The binder covers a largely hydrophobic surface of a GGDEF domain-containing protein from Nitrosopumilaceae, where an exposed strand runs between helices. All structures and outcomes here come from computer prediction, without experimental confirmation.

Target: MHLDVDDLTSKRKTSSPYEISSIIFELYSKMAKFFLERNSLTFFMGGDNFMVVSNDDAKNSVQNFIDIVKKDDKISLNCGIGNGNSGREAVKLATKSLDTIREIRDSGKEKPEVYELSC

Starting antibody Fv: VH: QVQLVQSGAEVKKPGSSVKVSCKASGGSLSGSTISWVRQAPGQGLEWMGWIFVIFEIPNYAQKFQGRVIITADESSNTAYMELNSLKSEDTAVYYCAKDNISLPGPGQYQPSLDFDIWGQGTMVTVSS VL: DIVLTQTPLSLPVSLGDQASISCRSSQSVVMPLGIILLHWYLQKPGQSPKLLIYKVSNRASGVPDRFSGSGSGTDFTLKISRVEAEDLGVYFCSQADYALQITFGAGTKLELK

Computed backbone of the complex, before any changes:
Amino acid sequence: MHLDVDDLTSKRKTSSPYEISSIIFELYSKMAKFFLERNSLTFFMGGDNFMVVSNDDAKNSVQNFIDIVKKDDKISLNCGIGNGNSGREAVKLATKSLDTIREIRDSGKEKPEVYELSC
Amino acid sequence: QVQLVQSGAEVKKPGSSVKVSCKASGGSLSGSTISWVRQAPGQGLEWMGWIFVIFEIPNYAQKFQGRVIITADESSNTAYMELNSLKSEDTAVYYCAKDNISLPGPGQYQPSLDFDIWGQGTMVTVSS
Amino acid sequence: DIVLTQTPLSLPVSLGDQASISCRSSQSVVMPLGIILLHWYLQKPGQSPKLLIYKVSNRASGVPDRFSGSGSGTDFTLKISRVEAEDLGVYFCSQADYALQITFGAGTKLELK
Repeated sequence: MHLDVDDLTSKRKTSSPYEISSIIFELYSKMAKFFLERNSLTFFMGGDNFMVVSNDDAKNSVQNFIDIVKKDDKISLNCGIGNGNSGREAVKLATKSLDTIREIRDSGKEKPEVYELSC
Repeated sequence: QVQLVQSGAEVKKPGSSVKVSCKASGGSLSGSTISWVRQAPGQGLEWMGWIFVIFEIPNYAQKFQGRVIITADESSNTAYMELNSLKSEDTAVYYCAKDNISLPGPGQYQPSLDFDIWGQGTMVTVSS
Repeated sequence: DIVLTQTPLSLPVSLGDQASISCRSSQSVVMPLGIILLHWYLQKPGQSPKLLIYKVSNRASGVPDRFSGSGSGTDFTLKISRVEAEDLGVYFCSQADYALQITFGAGTKLELK
């Protein structure tokens, strides 16, 4: 799964760099704890981008995580899910899925929070 | 011990492109990031970008965004840097450098970006 | 972009002297989990850079204990307790921010008087 924060670029323009980095630090810790409990590992990709190497249990729980973070932290997340025959293929599909969410948003249409591609 | 061996020196004309390779031996790049750093003659070090090798996802310095392409081929244990639209100011030695992915907390993986292994450097000369 | 300012740019020494090199960042360089990705490198003439100190104060493998790093916030220091001939060259500090963007200081040339 490839995750980012929705509209972080707009928040960065209106918030200090310290406030943005503090948001990212707290999110990273919550995400890693949540997915570790589901046998998944969280990679920090820089800025607001994360890669979660997950199983089916973690994949089925991602919407619950998104809802928790939205309620508790007022942060909207996007998640691209990729399923492939190899880890490399799965990562590429996860990134493509996230890019699809971004394209829908940028076209002015109502976007999903989670998008999934399989090979 | 891991060693990084880069491709040989190149002479290029303005407006052309260069692709430098960085092959690892003695260990896999899969658990690493690879950075590209350049040094103009008599100047300091300038970071160009890195790649998270296992994911094949690059992160570029803003100055080079749109001109640089960083890739990795895990099967050949080789990273690549391509710089497009070359200018005379791009004359430099180009280094690849390797770090390791750290585990700072439970389930948390991140680049350390402490480059403990460097390639020998590749001189790229851009002249008309 | 975060700017790293190294002082001095040139540091003439005699063998056996103490040497101290400063690296100051334009902003705090703290990463997630309180980690500071501030590192020191030595580049000898005609050679690739070599890692000396990582994460402020940790010596890289094979680095003598006469090298030490310290600092916090925006101010960081590399110290050499007794300069030897093999320590001559250019010292660079580097940092990475939360976006994993890397910058280098301009370098400090350690040279004989």

Numbering is sequential along each chain. Binder residues are marked VH or VL, and unmarked residues are the target's. Initially, CDR-H2 rests on Phe43 and Met45, CDR-H3 pairs with the backbone of Thr42 and Phe44, and the VL loops reach Ser21, Phe25 and Gly47. VH Glu56 and VH Glu74 form salt bridges with Arg88.

## Candidate 1: VH I54M + P104I

VH Ile54, in CDR-H2, has no steady target contact, and VH Pro104, in CDR-H3, grazes Tyr28. With both mutations, the binder is predicted to rank above the starting design, and it becomes the baseline. VH Met54 packs on Phe43, as does VH Ile101, while VH Ile104 still only brushes Tyr28. Fuller burial of Phe43 may outweigh a lost hydrogen bond from VL Tyr98 to Arg12.

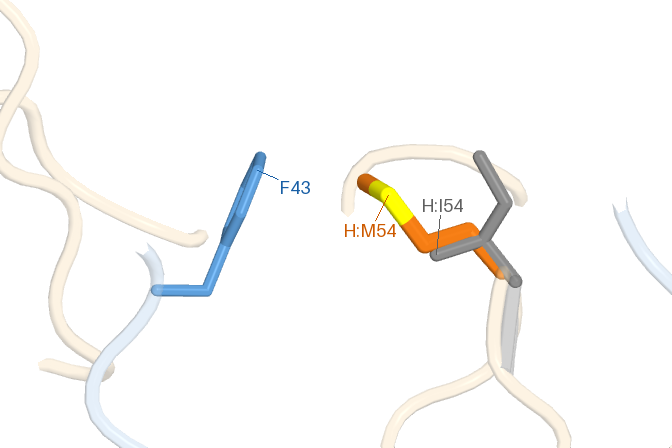
VH I54M beside Phe43, with the old side chain gray, the new one orange and target residues blue. Each close-up shows one of several predicted models, with close polar atoms joined by dashes; the text follows the consensus of the predictions, so the two can differ.

## Candidate 2: VH M54H + F55N + I57E + VL Y98N

VH Met54 touches Phe43, VH Ile57 touches Met45, and VH Phe55 contacts both, plus Met51, Val53 and Val91. VL Tyr98, in CDR-L3, lies against Ile20, Ser21, Phe25 and Gly47. This combination is predicted to bind far more loosely than the baseline. No reliable pose emerges, plausibly because polar groups pay to shed water against a nonpolar surface.

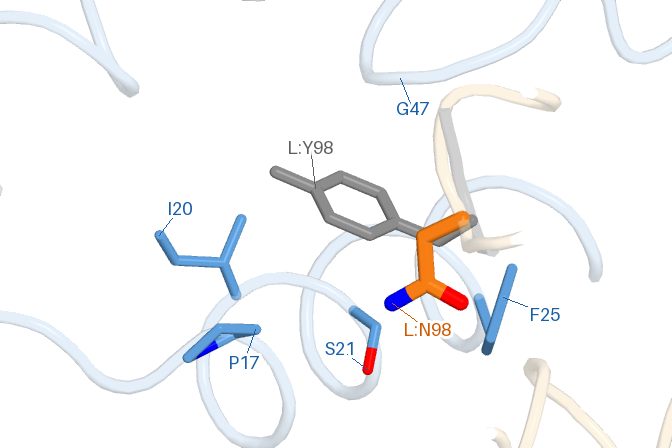
VL Y98N, overlaid on the baseline pose, near Ile20, Ser21 and Phe25.

## Candidate 3: VH F52W + M54H + Y109W + P111G

VH Phe52 and VH Met54 share Phe43. VH Tyr109 packs on Leu41 and Phe43 and pairs with the strand backbone, while VH Pro111 skims Phe44. When these mutations are introduced, the modelled complex is much weaker. Its pose is uncertain, though two bulky tryptophans could crowd Phe43.

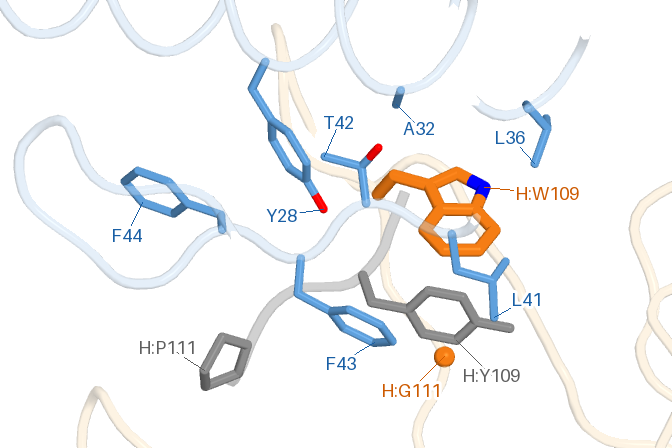
VH Y109W + P111G near Leu41, Thr42, Phe43 and Phe44.

## Candidate 4: VH M54A + F55Y

Both original residues cover Phe43, with VH Phe55 extending to Met51, Val53 and Val91. With this pair, the predicted complex seems far more loosely bound and has no dependable pose. Alanine offers less packing surface, and tyrosine may bury an unpartnered hydroxyl.

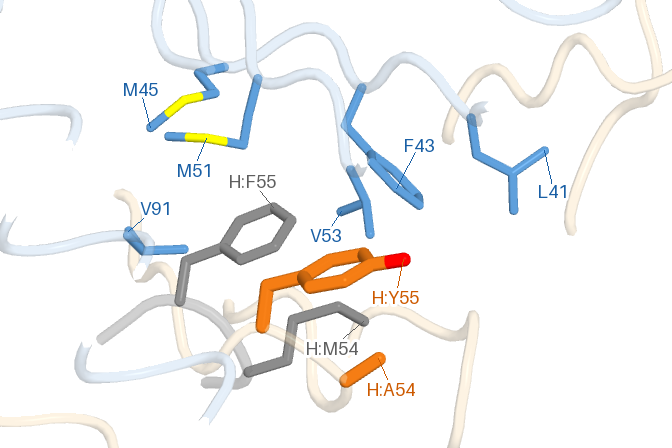
VH M54A + F55Y near Phe43, Met45, Met51 and Val91.

## Candidate 5: VH G107P + P111G

VH Gly107 makes a backbone hydrogen bond with Thr42, and VH Pro111 lightly touches Phe44. These mutations severely compromise predicted affinity, leaving the binder's placement unresolved. Exchanging a flexible residue and a rigid one may reshape the stretch of CDR-H3 that meets the strand.

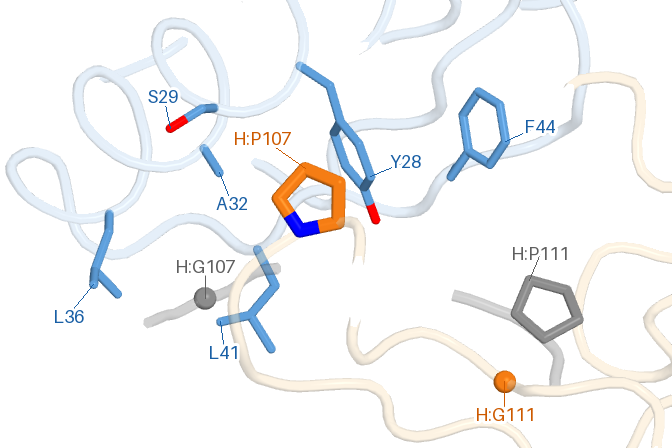
VH G107P + P111G, overlaid on the baseline pose, near Tyr28, Leu41 and Phe44.

## Candidate 6: VH Q110M + VL Y98V

VH Gln110 packs on Phe44, and VL Tyr98 lies along the Ile20–Phe25 helix, its backbone bonded to Gly47. The candidate is predicted to rank alongside the baseline, which stays in place. VH Met110 still covers Phe44, and VL Val98 contacts Ser21, Ile24 and Phe25 while keeping the Gly47 bond. A smaller hydrophobic residue apparently can stand in for the ring.

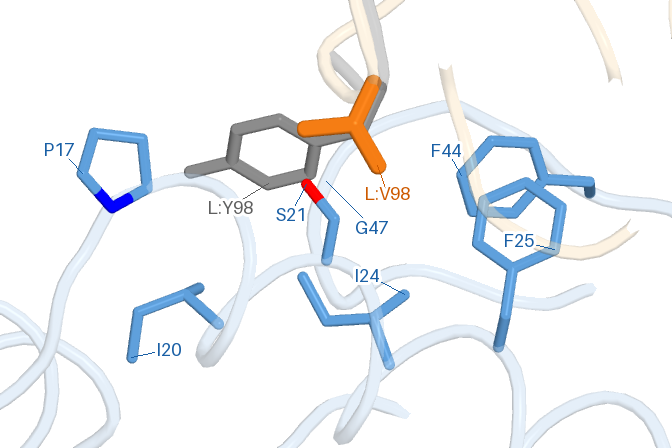
VL Y98V beside Ser21, Ile24, Phe25 and Gly47.

## Candidate 7: VH G107Y + Q110T + VL A99N + L100H

VH Gly107 bonds to Thr42, and VH Gln110 rests on Phe44. VL Ala99 grazes Gly46 and Gly47, and VL Leu100 packs on Phe44 and Gly46. This set is probably much looser than the baseline, according to the model. No trustworthy pose is found, but added bulk and polarity may both fit poorly along the strand.

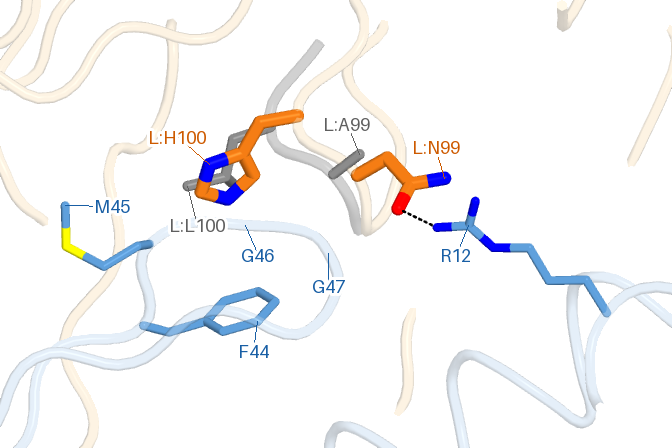
VL A99N + L100H near Phe44, Gly46 and Gly47.

## Candidate 8: VH I57F + VL Q101K

VH Ile57 packs on Met45, whereas VL Gln101 has no lasting target contact. With these mutations, the predicted complex is tighter, and both enter the baseline. VH Phe57 spans Met45 and Asn49, while VL Lys101 stays clear of the target. Elsewhere, VH Glu56 gains a salt bridge to Lys92 and VH Met54 leaves Phe43. The ring's wider reach is a plausible, though not isolated, cause.

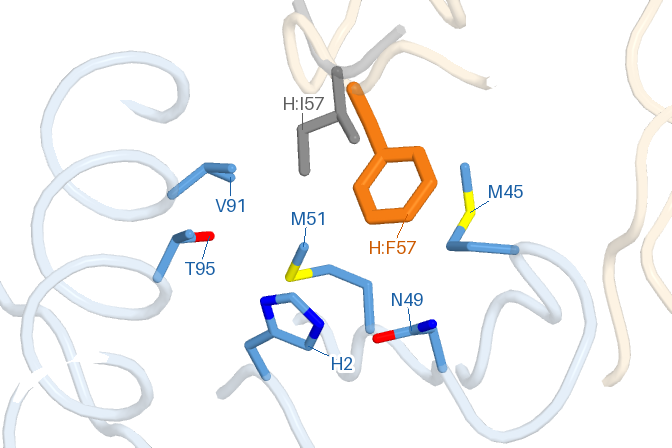
VH I57F beside Met45 and Asn49.

## Candidate 9: VH F52H + Y109R + P111R + VL P32T

VH Phe52 touches Met45, VH Tyr109 covers Leu41 and Phe43, and VH Pro111 brushes Phe44. In CDR-L1, VL Pro32 sits on Phe25 and Tyr28. The modelled complex seems far more loosely bound, with no convincing pose. Two arginines would be costly to bury on this uncharged strand.

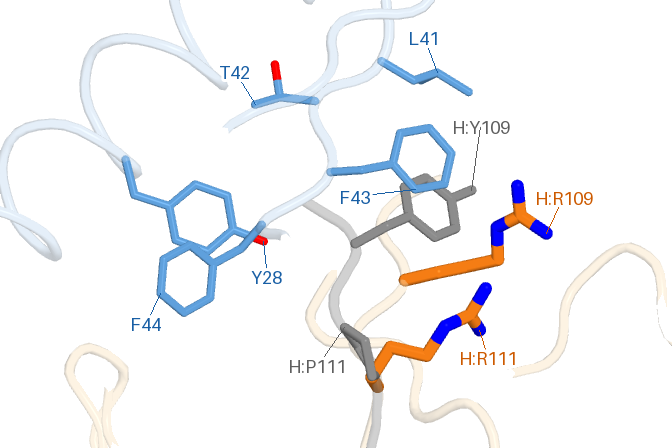
VH Y109R + P111R, overlaid on the baseline pose, near Tyr28, Phe43 and Phe44.

## Candidate 10: VH D99A + Y109P + Q110M + VL P32G

VH Asp99 makes no steady contact, VH Tyr109 pairs with Thr42 and Phe44, and VH Gln110 packs on Phe44. VL Pro32 covers Phe25 and Tyr28. These mutations boost predicted affinity, and all four join the baseline.

VH Pro109 packs on Thr42 and Phe43 and retains backbone bonds to Tyr28 and Phe44, although VH positions 107 and 109 lose theirs to Thr42. VH Met110 bridges Phe25 and Phe44, VL Gly32 bonds through its backbone to Ser21, and VH Ala99 remains out of contact. VH Ile104 gains Phe25, and VH Gln108 adds hydrogen bonds to Tyr28 and Ser29. Proline may stiffen the loop in a useful shape. Q110M brought no net gain in candidate 6, so the benefit may depend on the combination.

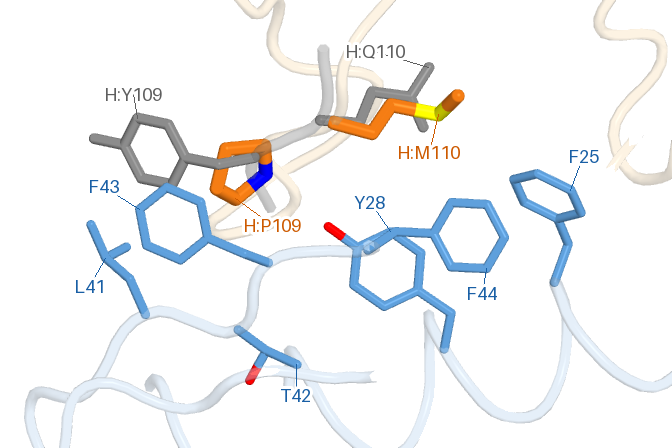
VH Y109P + Q110M beside Phe25, Thr42, Phe43 and Phe44.

## Candidate 11: VH F55L + I104V + G107P + VL G32N

VH Phe55 occupies its hydrophobic patch, VH Ile104 packs on Phe25 and Tyr28, VH Gly107 skirts Leu36 and Thr42, and VL Gly32 bonds to Ser21. The binder is predicted to rank far below the baseline. VH Leu55 misses Val53, and VH Val104 loses steady contact. VH Pro107 gains Leu36 and VL Asn32 gains Ser22 and Phe25, apparently too little to offset the smaller side chains.

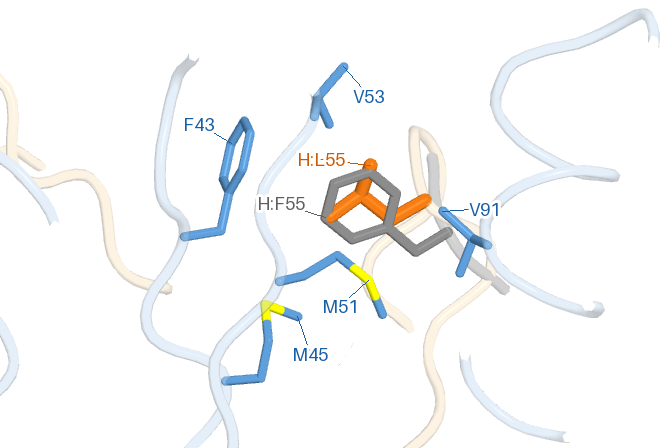
VH F55L among Phe43, Met45, Met51, Val53 and Val91.

## Candidate 12: VH M110L + P111H + VL G32T + L100E

VH Met110, VL Leu100 and, marginally, VH Pro111 meet at Phe44, while VL Gly32 bonds to Ser21. This group is expected to be much looser than the baseline. VH Leu110 only grazes the target, and VH His111 and VL Glu100 make no stable contact. VL Thr32 finds Ser22, Phe25 and Glu26, but uncovering Phe44 probably costs more.

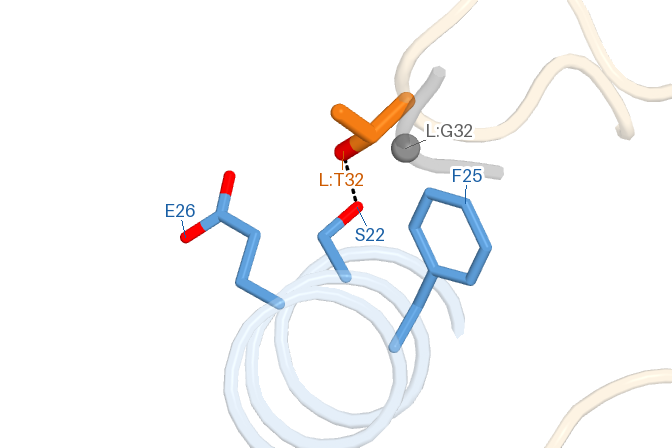
VL G32T near Ser22, Phe25 and Glu26, with the baseline binder overlaid on the candidate's pose.

## Candidate 13: VH F55Y + VL Y98H

VH Phe55 contacts Met45 and its nonpolar neighbors, and VL Tyr98 packs on Ile20, Ser21, Ile24 and Gly47. When the pair is introduced, the computed complex is weaker. VH Tyr55 loses Met45, and VL His98 keeps only the Gly47 backbone bond. Added polarity may disturb either site.

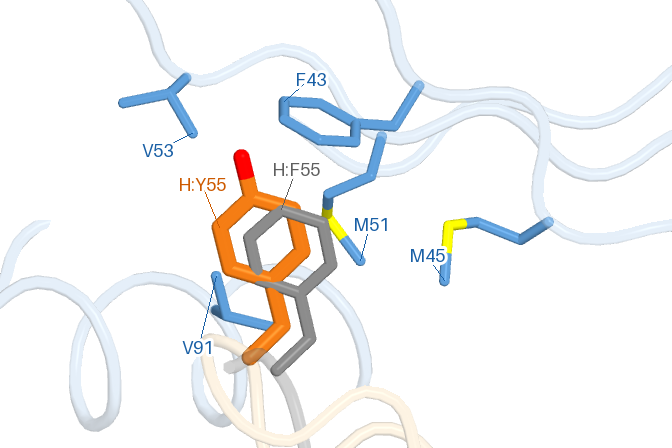
VH F55Y among Phe43, Met45, Met51, Val53 and Val91.

## Candidate 14: VH F57V + P111D

VH Phe57 spans Met45 and Asn49, and VH Pro111 just reaches Phe44. With these mutations, the predicted complex seems more loosely bound. VH Val57 retains only Met45, VH Asp111 has no steady contact, and VH Gln108 loses its bonds to Tyr28 and Ser29. Shorter reach and a less constrained CDR-H3 could both contribute.

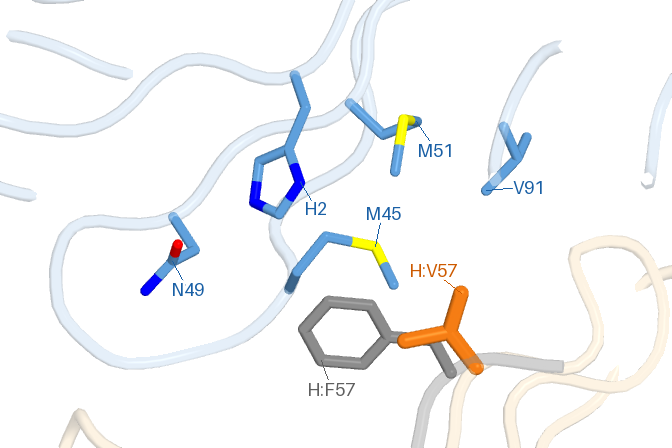
VH F57V beside Met45 and Asn49.

## Candidate 15: VH F55D + VL Y98N

VH Phe55 rests on the patch around Phe43, and VL Tyr98 against Ile20 and Ile24. These mutations sharply reduce predicted affinity. VH Asp55 keeps only Met51 and Val91, while VL Asn98 holds Ser21 and Gly47 but neither isoleucine. Lost hydrophobic packing and a charge facing nonpolar residues are likely causes.

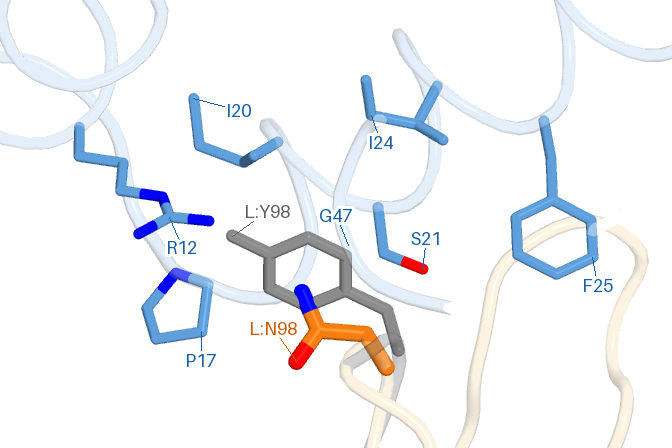
VL Y98N near Ile20, Ser21, Ile24 and Gly47.

## What the target favors

Candidate 10 is the best design overall, carrying VH I54M + I57F + D99A + P104I + Y109P + Q110M and VL P32G + Q101K. It is predicted to bind far better than the starting design, with moderate confidence in the interface.

Final design: VH: QVQLVQSGAEVKKPGSSVKVSCKASGGSLSGSTISWVRQAPGQGLEWMGWIFVMFEFPNYAQKFQGRVIITADESSNTAYMELNSLKSEDTAVYYCAKANISLIGPGQPMPSLDFDIWGQGTMVTVSS VL: DIVLTQTPLSLPVSLGDQASISCRSSQSVVMGLGIILLHWYLQKPGQSPKLLIYKVSNRASGVPDRFSGSGSGTDFTLKISRVEAEDLGVYFCSQADYALKITFGAGTKLELK

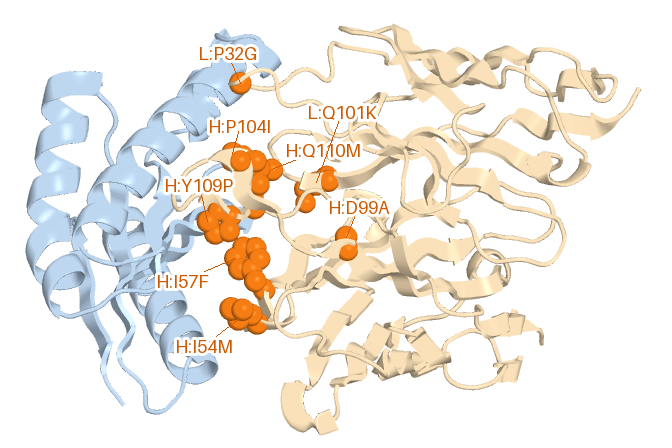
The final complex, with the target pale blue, the binder pale orange and the mutated side chains as orange spheres.

The predictions favor broad nonpolar coverage of Phe43, Phe44, Met45 and Phe25. In CDR-H2, this means phenylalanine at VH 52, 55 and 57. In CDR-H3, it means isoleucine at VH 104, proline at VH 109 and methionine at VH 110. VL 98 suits tyrosine or valine, VL 100 leucine, and VL 32 glycine. The best model also has backbone bonds to Phe44 and Gly47, hydrogen bonds from VH Gln108 to Tyr28 and Ser29, and acidic side chains at VH 56 and 74 facing Arg88.

The predictions disfavor charged or small polar groups on the hydrophobic patches. Every candidate that replaces VH Phe55, VH Gly107 or VH Pro111 fares worse, although the mutations always come in groups, so each one's share remains an inference.